# Fitting an antibody to a mixed polar and nonpolar hydrolase surface

How does a binder grip a surface where glutamate, threonine and exposed backbone lie beside tyrosine and proline rings? Polar groups need hydrogen-bond partners when they give up water, while rings need nonpolar neighbours of matching shape. An antibody Fv meets this problem on L-2-amino-thiazoline-4-carboxylic acid hydrolase from Leptolinea. Nothing here is measured: structures and binding effects alike are computed predictions.

Target sequence: MHNDPIEENLPWITPWFTKADPVGLKLNEYEKAILAKMAAGWHSTNKIALFDSLGESFGRKLVGNVMDKIVAANIRPEWEAVGKAQPANTIDDLIRLLWEPLPSQGFELSVEKTSSGVQIHCTHCPHADLGKSINGSEWLYHLVCSGDPHAAAGFNPAIGFKRTQTLMEGYPCCNHFYYLKENSNDQGKSH

Starting design: VH: EVQLVESGGGLVQPGRSLTLSCGASGFTFSDHLMHWVRQAPGKGLEWVSGIGLFGNNTGYADSVKGRFIISRDNAKNSLYLHMRSLTAEDTALYYCAKIGVNRRELTMWIEYWGQGTLVTVSS VL: QSVLTQPPSVSAAPGQKVAISCSGSTSDDDFEGFSWYQQFPGTAPKLLLYDNNKRPSGIPDRFSGSKSGTSATLGITGLQTGDEAVYFCSTKIRDSHEFLFGGGTKLTVL

The two are predicted to dock like this:
């Protein structure tokens, strides 16, 4: 029996597999759940050991960059589909879908709506706790945190994203900020 | 118990490059944010750069951005500052800094300082 | 462009008390708590206070700190000749990697 804490908290590699039937297999909910567990549960401890070994062979920075590309390629289409399924895809809709379910899952966070956007401050993240406990924070950063900009961009490309720190990286909080990009047709963009 | 030992300073000509090292002991290096702070002779303290636990989240003062690169090697308990295109304004004592974090108050401070390594940029 | 301003120097007699001010700009900057560092000539700075008023182990309780808005104050009572040093205030700008430092205050014990 595997006691694998990553399986319950691997947020972005697994869910794309449970949302769709990409090859038309017509899977029922039970079969989707089993395949999601299998995809996540090719043993998160083995995944950390694999990534450590790849980092030793090819360089940790290179491996992290490759992981970021893979995560982006999965997360962006997933959130495109989520956005298309909504009657509206405003920032408030993104926060409702992405952030509001998380406190019941052990996250501690605040949401501050301002005139310029929505500021998240997350002060407790179960993924960060897990990363520390299994000495896998670097790889969980790439598997989890690196996907966050792509969830926003996929959901609605007009939503901008800014973040300068995460709990996974050792900072005191995560500071995700979401804003509405300026319309380039109405005025010249200056950044 | 906590020890931060900088090395690699010296006299260099303008336009040249230099790499500073900081060896750490007495704490779990891979669990702590690390920064560089400098002090020009007879002057105050100036923040230079900071780095997250994995080396991919970095910050730089405007005066050094594009010229300095911070890096860390957690297996060797070492912090580095790669300095390029040095000018006389980079002359300073460079300190390695271990950062304290309070997650409840959302605050950070410099918990420990090294002894510093002197960089002198002069023709 | 945030600035921390300290008086360049203060002085008092042994046994007396002093306050060293640290004034942040009146801009909208968010400061994430103040810390204070003590530096003797020819040595590295040493942490004196963090989180506005907390003392690390080994710092006597005659060193105290407070914060009011964007300003902070270091208080030292029972001054000793060994307290003669430069004192720097510092804060981290919220949502930034940057630490700000005051220019330092030279304390002379006469």
């Amino acid at each position: 029996m595997h006691n694998d804490p990553i399986e319950e908290n691997l947020p972005w590699i697994t869910p794309w597999f449970t949302k769709a039937d990409p090859v038309g297999l017509k899977l029922n909910e039970y079969e989707k759940a089993i395949l999601a567990k299998m995809a996540a549960g090719w043993h998160s401890t083995n995944k950390i050991a694999l990534f450590d070994s790849l980092g030793e062979s090819f360089g940790r920075k290179l491996v992290g960059n490759v992981m970021d590309k893979i995560v982006a390629a999965n997360i962006r289409p997933e959130w495109e589909a989520v956005g298309k399924a909504q009657p509206a895809n405003t920032i408030d809709d993104l926060i409702r879908l992405l952030w509001e379910p998380l406190p019941s899952q052990g996250f501690e966070l605040s949401v501050e709506k301002t005139s310029s956007g929505v500021q998240i401050h997350c002060t407790h993240c179960p993924h960060a706790d897990l990363g520390k406990s299994i000495n896998g924070s670097e790889w969980l950063y790439h598997l989890v945190c690196s996907g966050d900009p792509h969830a926003a961009a996929g959901f609605n490309p007009a939503i901008g994203f800014k973040r300068t720190q995460t709990l996974m990286e050792g900072y005191p909080c995560c500071n995700h900020f979401y804003y509405l990009k300026e319309n380039s047709n109405d005025q010249g963009k200056s950044h | 118990e906590v020890q931060l030992v900088e090395s690699g300073g010296g006299l260099v000509q303008p336009g040249r490059s230099l790499t500073l090292s900081c060896g750490a002991s007495g704490f779990t290096f891979s669990d702590h944010l690390m920064h560089w702070v400098r002090q020009a002779p007879g002057k105050g303290l100036e923040w230079v750069s900071g780095i997250g636990l994995f080396g991919n989240n970095t910050g730089y003062a405007d005066s050094v951005k594009g010229r300095f690169i911070i890096s860390r090697d957690n297996a060797k308990n070492s912090l580095y500052l790669h300095m390029r295109s040095l000018t006389a304004e980079d002359t300073a004592l460079y300190y390695c800094a271990k950062i304290g974090v309070n997650r409840r108050e959302l605050t950070m401070w410099i918990e420990y300082w090294g002894q510093g390594t002197l960089v002198t940029v002069s023709s | 462009q945030s600035v921390l301003t300290q008086p360049p120097s203060v002085s008092a007699a042994p046994g007396q008390k002093v306050a060293i001010s640290c004034s942040g700009s009146t801009s909208d900057d968010d400061f994430e708590g103040f810390s204070w560092y003590q530096q003797f000539p020819g040595t590295a700075p040493k942490l004196l206070l963090y989180d506005n008023n907390k003392r690390p182990s080994g710092i006597p309780d005659r060193f105290s700190g407070s914060k009011s808005g964007t300003s902070a104050t270091l208080g030292i009572t029972g001054l000793q000749t060994g307290d003669e040093a430069v004192y720097f205030c510092s804060t981290k700008i919220r949502d930034s990697h940057e630490f700000l430092f005051g220019g330092g205050t030279k304390l002379t014990v006469l």

Numbering is sequential along each chain. Binder residues are marked VH or VL, and unmarked residues belong to the target. Each variant is made from, and compared with, the best design so far, called the reference.

## VH Leu53→Phe and VH Thr107→Trp

In CDR-H2, VH Leu53 rests against Glu169 and Gly170 and shares a backbone-to-backbone hydrogen bond with Glu169. In CDR-H3, VH Thr107 grazes Pro172. Can you tell me if making both aromatic compromises binding?

Result: Yes, predicted binding is compromised, and the starting design remains the reference. The phenylalanine also reaches Tyr171 but loses the backbone bond, while the tryptophan finds no lasting partner. The added bulk may shift CDR-H2, though either mutation could be responsible.

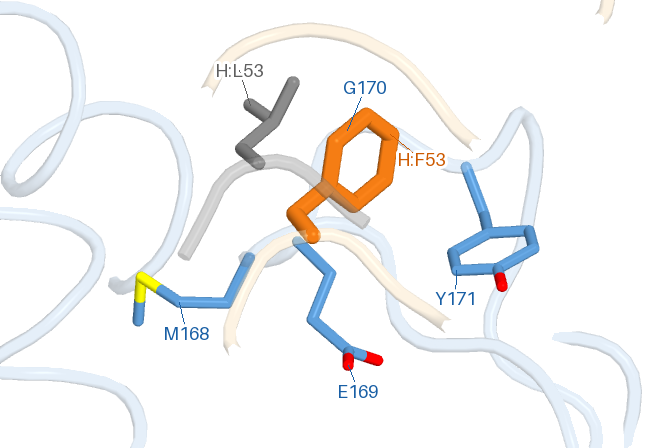
VH Leu53→Phe is shown beside Glu169, Gly170 and Tyr171, with the old side chain gray, the new one orange and target residues blue. In every panel, a dashed line is a polar contact in that particular model; a bond that most other predictions lack is treated as absent in the text.

## VH Val101→Ala and VH Leu106→Ile

Both original CDR-H3 residues touch Pro172, and VH Leu106 also meets Thr123. What does this pair of mutations do to affinity?

Result: It raises predicted affinity, and the variant becomes the reference. The alanine still touches Pro172, while the isoleucine lies against His121, Thr123 and Cys173. VH Arg103 gains contact with Pro172, and VL His97 hydrogen-bonds to Tyr171. Trimming one side chain and moving the other's branch point may let the loops settle closer, but the credit cannot be divided.

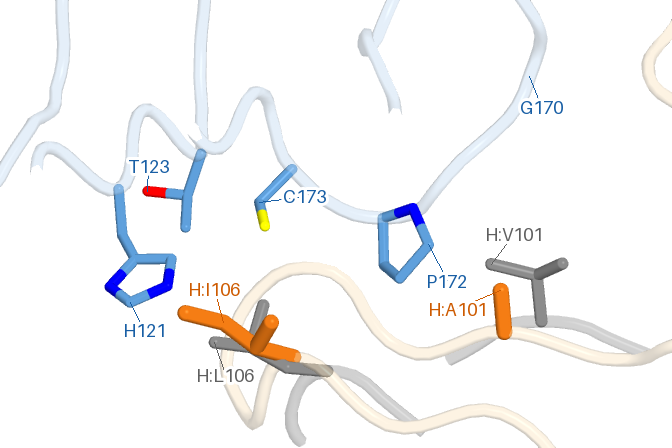
VH Val101→Ala and VH Leu106→Ile appear with His121, Thr123, Pro172 and Cys173.

## VH Leu33→His

VH Leu33, in CDR-H1, covers Gly170 and Tyr171. Does histidine here weaken the interaction?

Result: Yes, the modelled interaction weakens greatly, so leucine stays. Histidine keeps those contacts and hydrogen-bonds to the Glu169 backbone, but VH Leu53 loses its own bond to that backbone. The polar ring seems to disturb a better arrangement than the one it creates.

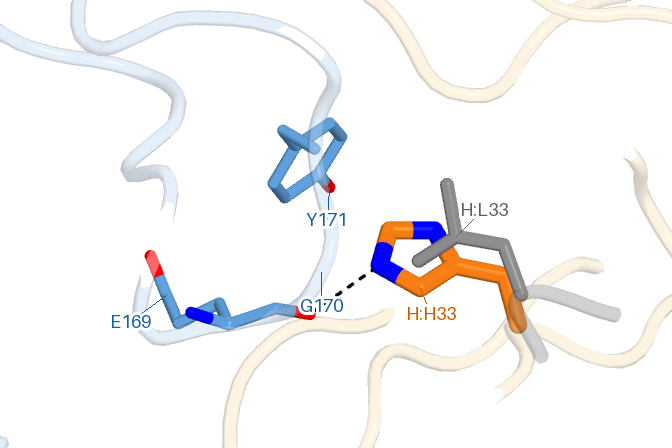
VH Leu33→His is drawn beside Glu169, Gly170 and Tyr171.

## VH Leu33→Phe and VL Ser96→Asp

VH Leu33 sits on Gly170 and Tyr171, while VL Ser96, in CDR-L3, brushes Thr164 and Gln165. Do these mutations render the binder less effective?

Result: Yes, it is predicted to bind far less effectively, and neither is kept. The aspartate only skims Thr164. Phenylalanine retains leucine's partners, but VH Leu53 loses its Gly170 contact and its backbone bond to Glu169. Histidine breaks that bond too, suggesting that a ring here crowds CDR-H2, although the new VL charge may contribute.

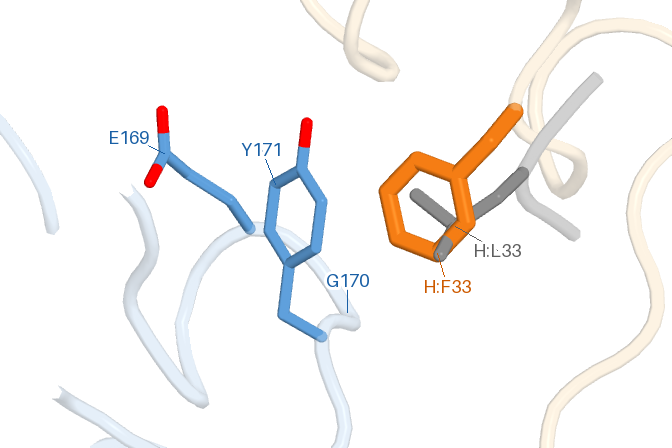
VH Leu33→Phe is drawn beside Glu169, Gly170 and Tyr171.

## VH Leu53→Glu and VH Asn56→Leu

VH Leu53 contacts Glu169 and Gly170, and its CDR-H2 neighbour VH Asn56 hydrogen-bonds to Glu169. Is this pair expected to enhance or reduce affinity?

Result: It is expected to do neither, and the reference stands. The glutamate preserves the backbone bond and forms a salt bridge with Lys132, as does VH Asp31. The new leucine trades asparagine's hydrogen bond for contact with Tyr141. Gains and losses may cancel, particularly as pairing charges means partly stripping them of water.

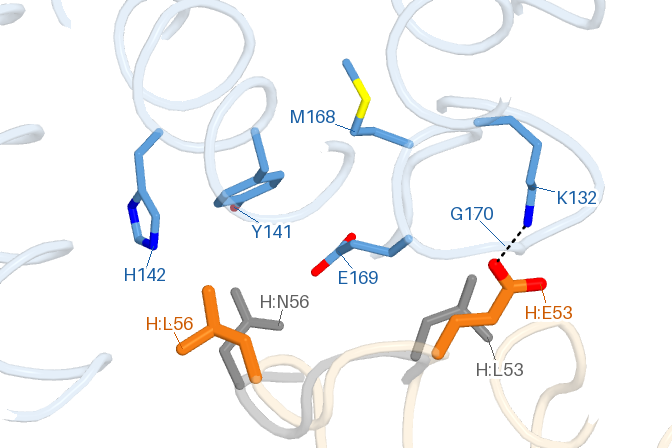
VH Leu53→Glu and VH Asn56→Leu appear with Lys132, Tyr141 and Glu169.

## VH Phe54→Lys and VL Arg94→Gln

VH Phe54, in CDR-H2, nestles among the helical residues Ser137, Glu138, Tyr141, Met168 and Glu169. VL Arg94, in CDR-L3, has no persistent target contact. Does replacing both compromise binding?

Result: Yes, predicted binding suffers severely, and both are dropped. The complex cannot be modelled reliably, so new contacts are unknown. Losing the aromatic ring is the likelier cause, though this pair alone cannot establish that.

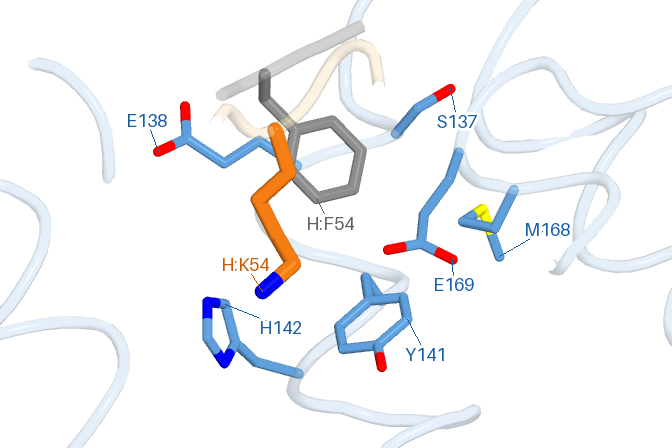
VH Phe54→Lys is shown with Ser137, Glu138, Tyr141, Met168 and Glu169.

## VH Phe54→Lys

Here VL Arg94 stays, and only the ring lying among Glu138, Tyr141 and Glu169 is replaced. What does lysine alone do to affinity?

Result: It sharply lowers predicted affinity, so phenylalanine stays. Again no dependable binding arrangement emerges, showing that this mutation is sufficient. Despite the nearby glutamates, the patch apparently suits a broad nonpolar ring better than a flexible cation.

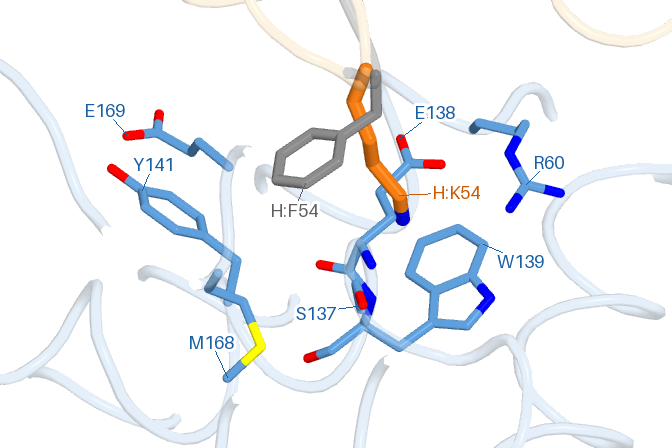
VH Phe54→Lys is overlaid on the earlier design's pose, near Glu138, Tyr141 and Glu169.

## VH Gly52→Tyr and VH Arg103→Ser

VH Gly52, in CDR-H2, only just reaches Glu169 and Tyr171. VH Arg103, in CDR-H3, leans on Leu167 and Pro172. Do these mutations weaken the interaction?

Result: Yes, the computed interaction is far weaker, and the reference is unchanged. With no trustworthy structure, contacts cannot explain why. Tyrosine may be too large for glycine's space, or serine too short to replace arginine.

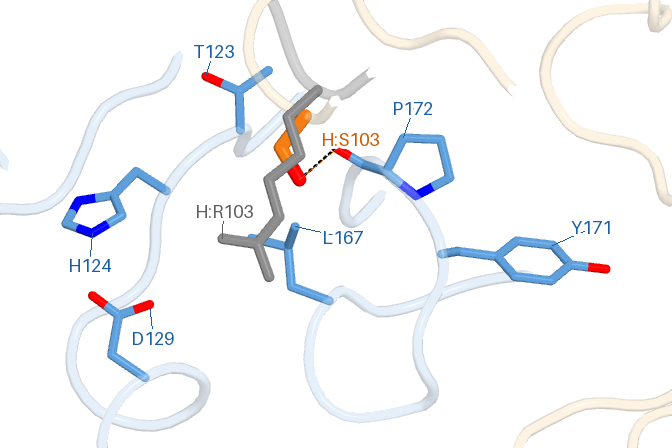
VH Arg103→Ser appears with Thr123, Asp129, Leu167 and Pro172.

## VH Leu33→Lys and VL Asp95→Tyr

VH Leu33 lies over Gly170 and Tyr171. VL Asp95, in CDR-L3, hydrogen-bonds to Asn175 and, through its backbone, to Thr164. Does this pair render the binder less effective?

Result: Yes, predicted binding is far less effective, and neither is carried forward. The binder's placement becomes uncertain. Burying lysine's charge and losing aspartate's polar pairing are both plausible costs.

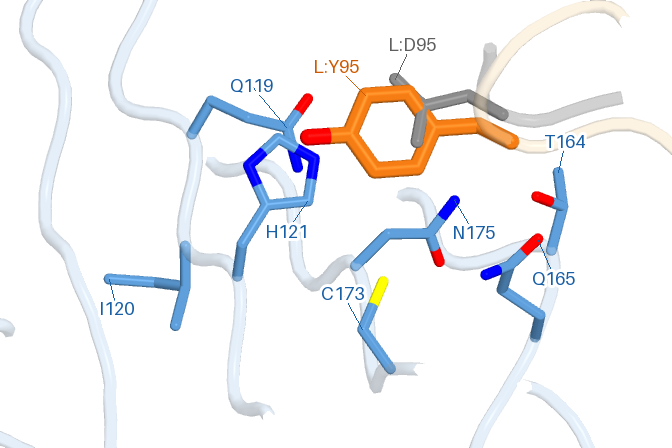
VL Asp95→Tyr is overlaid on the earlier design's pose, near His121, Thr164 and Asn175.

## VH Gly52→Ala

Lacking a side chain, VH Gly52 makes only glancing contact with Glu169 and Tyr171. Is alanine expected to be affinity-enhancing or affinity-reducing?

Result: It is expected to be enhancing, and this variant becomes the reference. Alanine now fits against both residues. Its methyl group probably fills a small gap without displacing its neighbours, and it may also steady the loop.

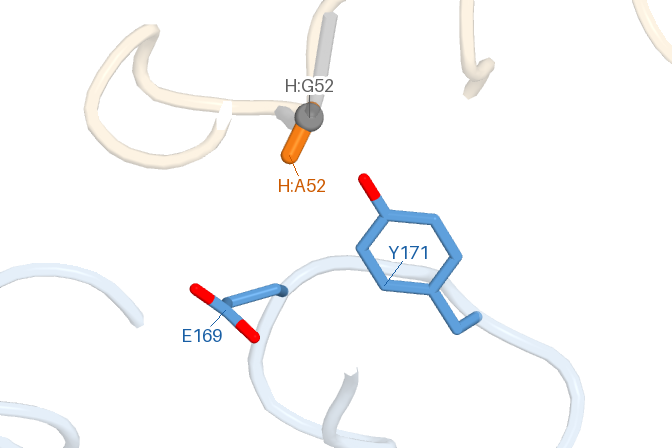
VH Gly52→Ala is shown beside Glu169 and Tyr171.

## VH Leu33→Ala

In the new reference, VH Leu33 still meets Gly170 and Tyr171. Can you tell me if alanine here compromises binding?

Result: Yes, modelled binding is badly compromised, so leucine is retained. Alanine makes no sustained contact. VH Asn56 also loses its bond to Glu169, VH Asn57 its packing with Tyr171, and VH Ile106 its contact with His121. Leucine's size and shape appear to support the surrounding loops.

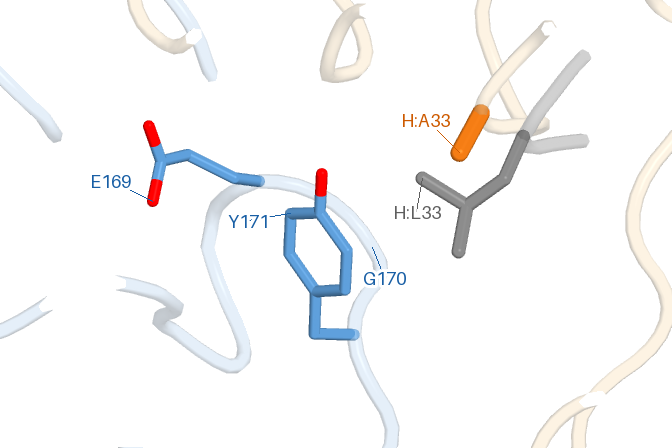
VH Leu33→Ala is drawn beside Glu169, Gly170 and Tyr171.

## VH Phe54→Leu and VH Asn57→Ser

VH Phe54 touches Ser137, Glu138, Tyr141 and Glu169. In the same loop, VH Asn57 hydrogen-bonds to Glu169 and the Thr164 backbone and lies against Tyr171. What does shrinking both do to affinity?

Result: It greatly lowers computed affinity, and the reference holds. Leucine keeps the ring's partners, but serine loses the hydrogen bonds and scarcely reaches the target. Serine is probably too short, though the two effects are not separated here.

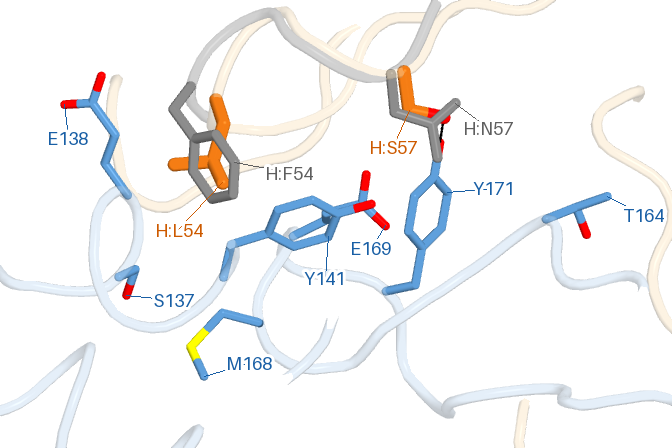
VH Phe54→Leu and VH Asn57→Ser appear with Tyr141, Thr164, Glu169 and Tyr171.

## VH Leu53→Gly and VH Ile106→Leu

VH Leu53 rests on Glu169 and Gly170, and VH Ile106 on His121, Thr123 and Cys173. Does removing the first side chain and reverting the second weaken the interaction?

Result: Yes, the predicted interaction weakens, and neither is adopted. Glycine keeps the backbone bond to Glu169 but loses the packing, and leucine lets go of Thr123. VH Ala52 and VH Asn56 also lose their hold on Glu169. Looser packing at either site could explain the decline.

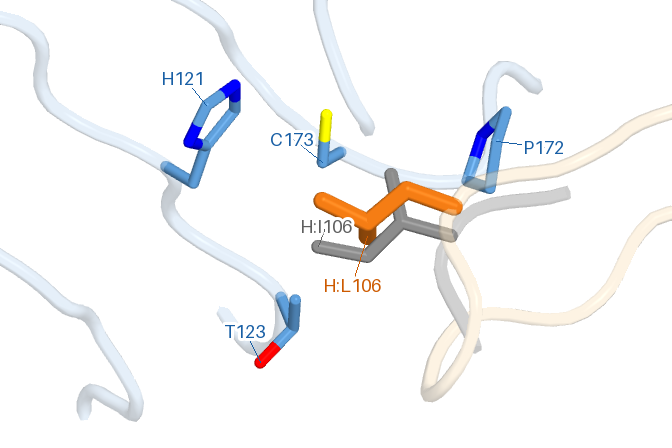
VH Ile106→Leu is shown with His121, Thr123, Pro172 and Cys173.

## VH Ala52→Val and VH Asn56→Ser

VH Ala52 fits against Glu169 and Tyr171, while VH Asn56 hydrogen-bonds to Glu169. Do these mutations render the binder less effective?

Result: Yes, it is expected to bind far less effectively, and both are discarded. Valine keeps alanine's partners, but serine loses the bond, and VH Asn57 slips from Tyr171. A new salt bridge from VH Arg103 to Asp129 does not compensate. Since an earlier variant tolerates losing VH Asn56, crowding by valine is a reasonable but unproven explanation.

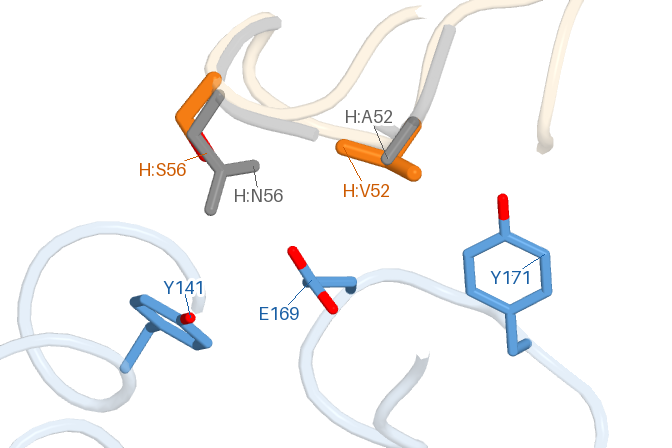
VH Ala52→Val and VH Asn56→Ser appear with Tyr141, Glu169 and Tyr171.

## VH Phe54→Leu

VH Phe54 spans Ser137, Glu138, Tyr141 and Glu169. With VH Asn57 left intact, is leucine here expected to enhance or reduce affinity?

Result: It is expected to reduce affinity greatly, so phenylalanine remains. Leucine touches the same residues, and VL His97 loses its packing with Tyr171, so the contacts explain little of so large a drop. A flat ring presumably covers this patch more closely.

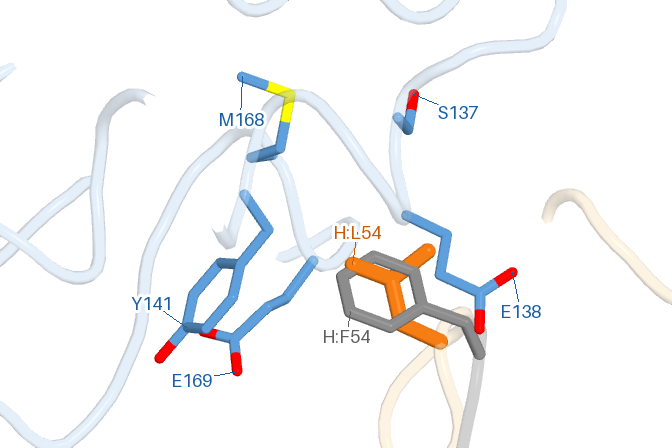
VH Phe54→Leu is shown with Ser137, Glu138, Tyr141 and Glu169.

## What does this target want from a binder?

The best design carries VH Gly52→Ala, VH Val101→Ala and VH Leu106→Ile. It is predicted to bind far better than the start, with a confidently modelled interface.

Final design: VH: EVQLVESGGGLVQPGRSLTLSCGASGFTFSDHLMHWVRQAPGKGLEWVSGIALFGNNTGYADSVKGRFIISRDNAKNSLYLHMRSLTAEDTALYYCAKIGANRREITMWIEYWGQGTLVTVSS VL: QSVLTQPPSVSAAPGQKVAISCSGSTSDDDFEGFSWYQQFPGTAPKLLLYDNNKRPSGIPDRFSGSKSGTSATLGITGLQTGDEAVYFCSTKIRDSHEFLFGGGTKLTVL

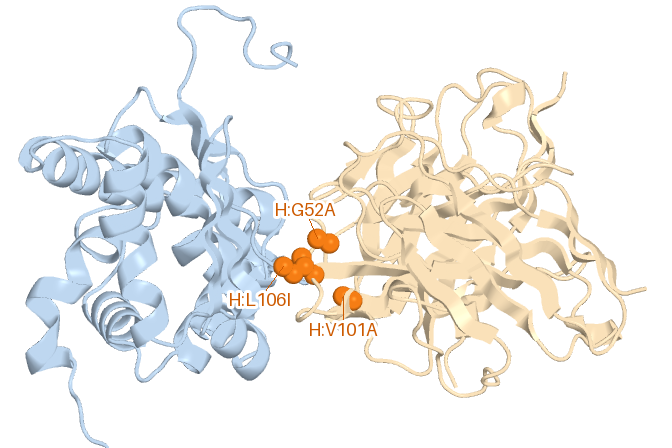
The whole final complex shows the target in pale blue and the binder in pale orange, with side chains that differ from the start as orange spheres.

The predictions favor a close fit around the target stretch from Glu169 to Pro172. That means a medium aliphatic side chain at VH Leu33, a methyl group at VH Ala52, and an aromatic ring at VH Phe54 against the adjoining helices. In CDR-H3, they favor small VH Ala101 together with branched VH Ile106, which reaches the strand bearing His121 and Thr123.

They also favor keeping the backbone bond from VH Leu53 to Glu169 and the polar side chains of VH Asn57 and VL Asp95, although these positions change only in paired mutations. They argue against rings, charge or truncation at VH Leu33, against lysine or leucine in place of VH Phe54, and, less certainly, against anything larger than VH Ala52. An added hydrogen bond or salt bridge brings no net predicted gain when the surrounding fit is disturbed.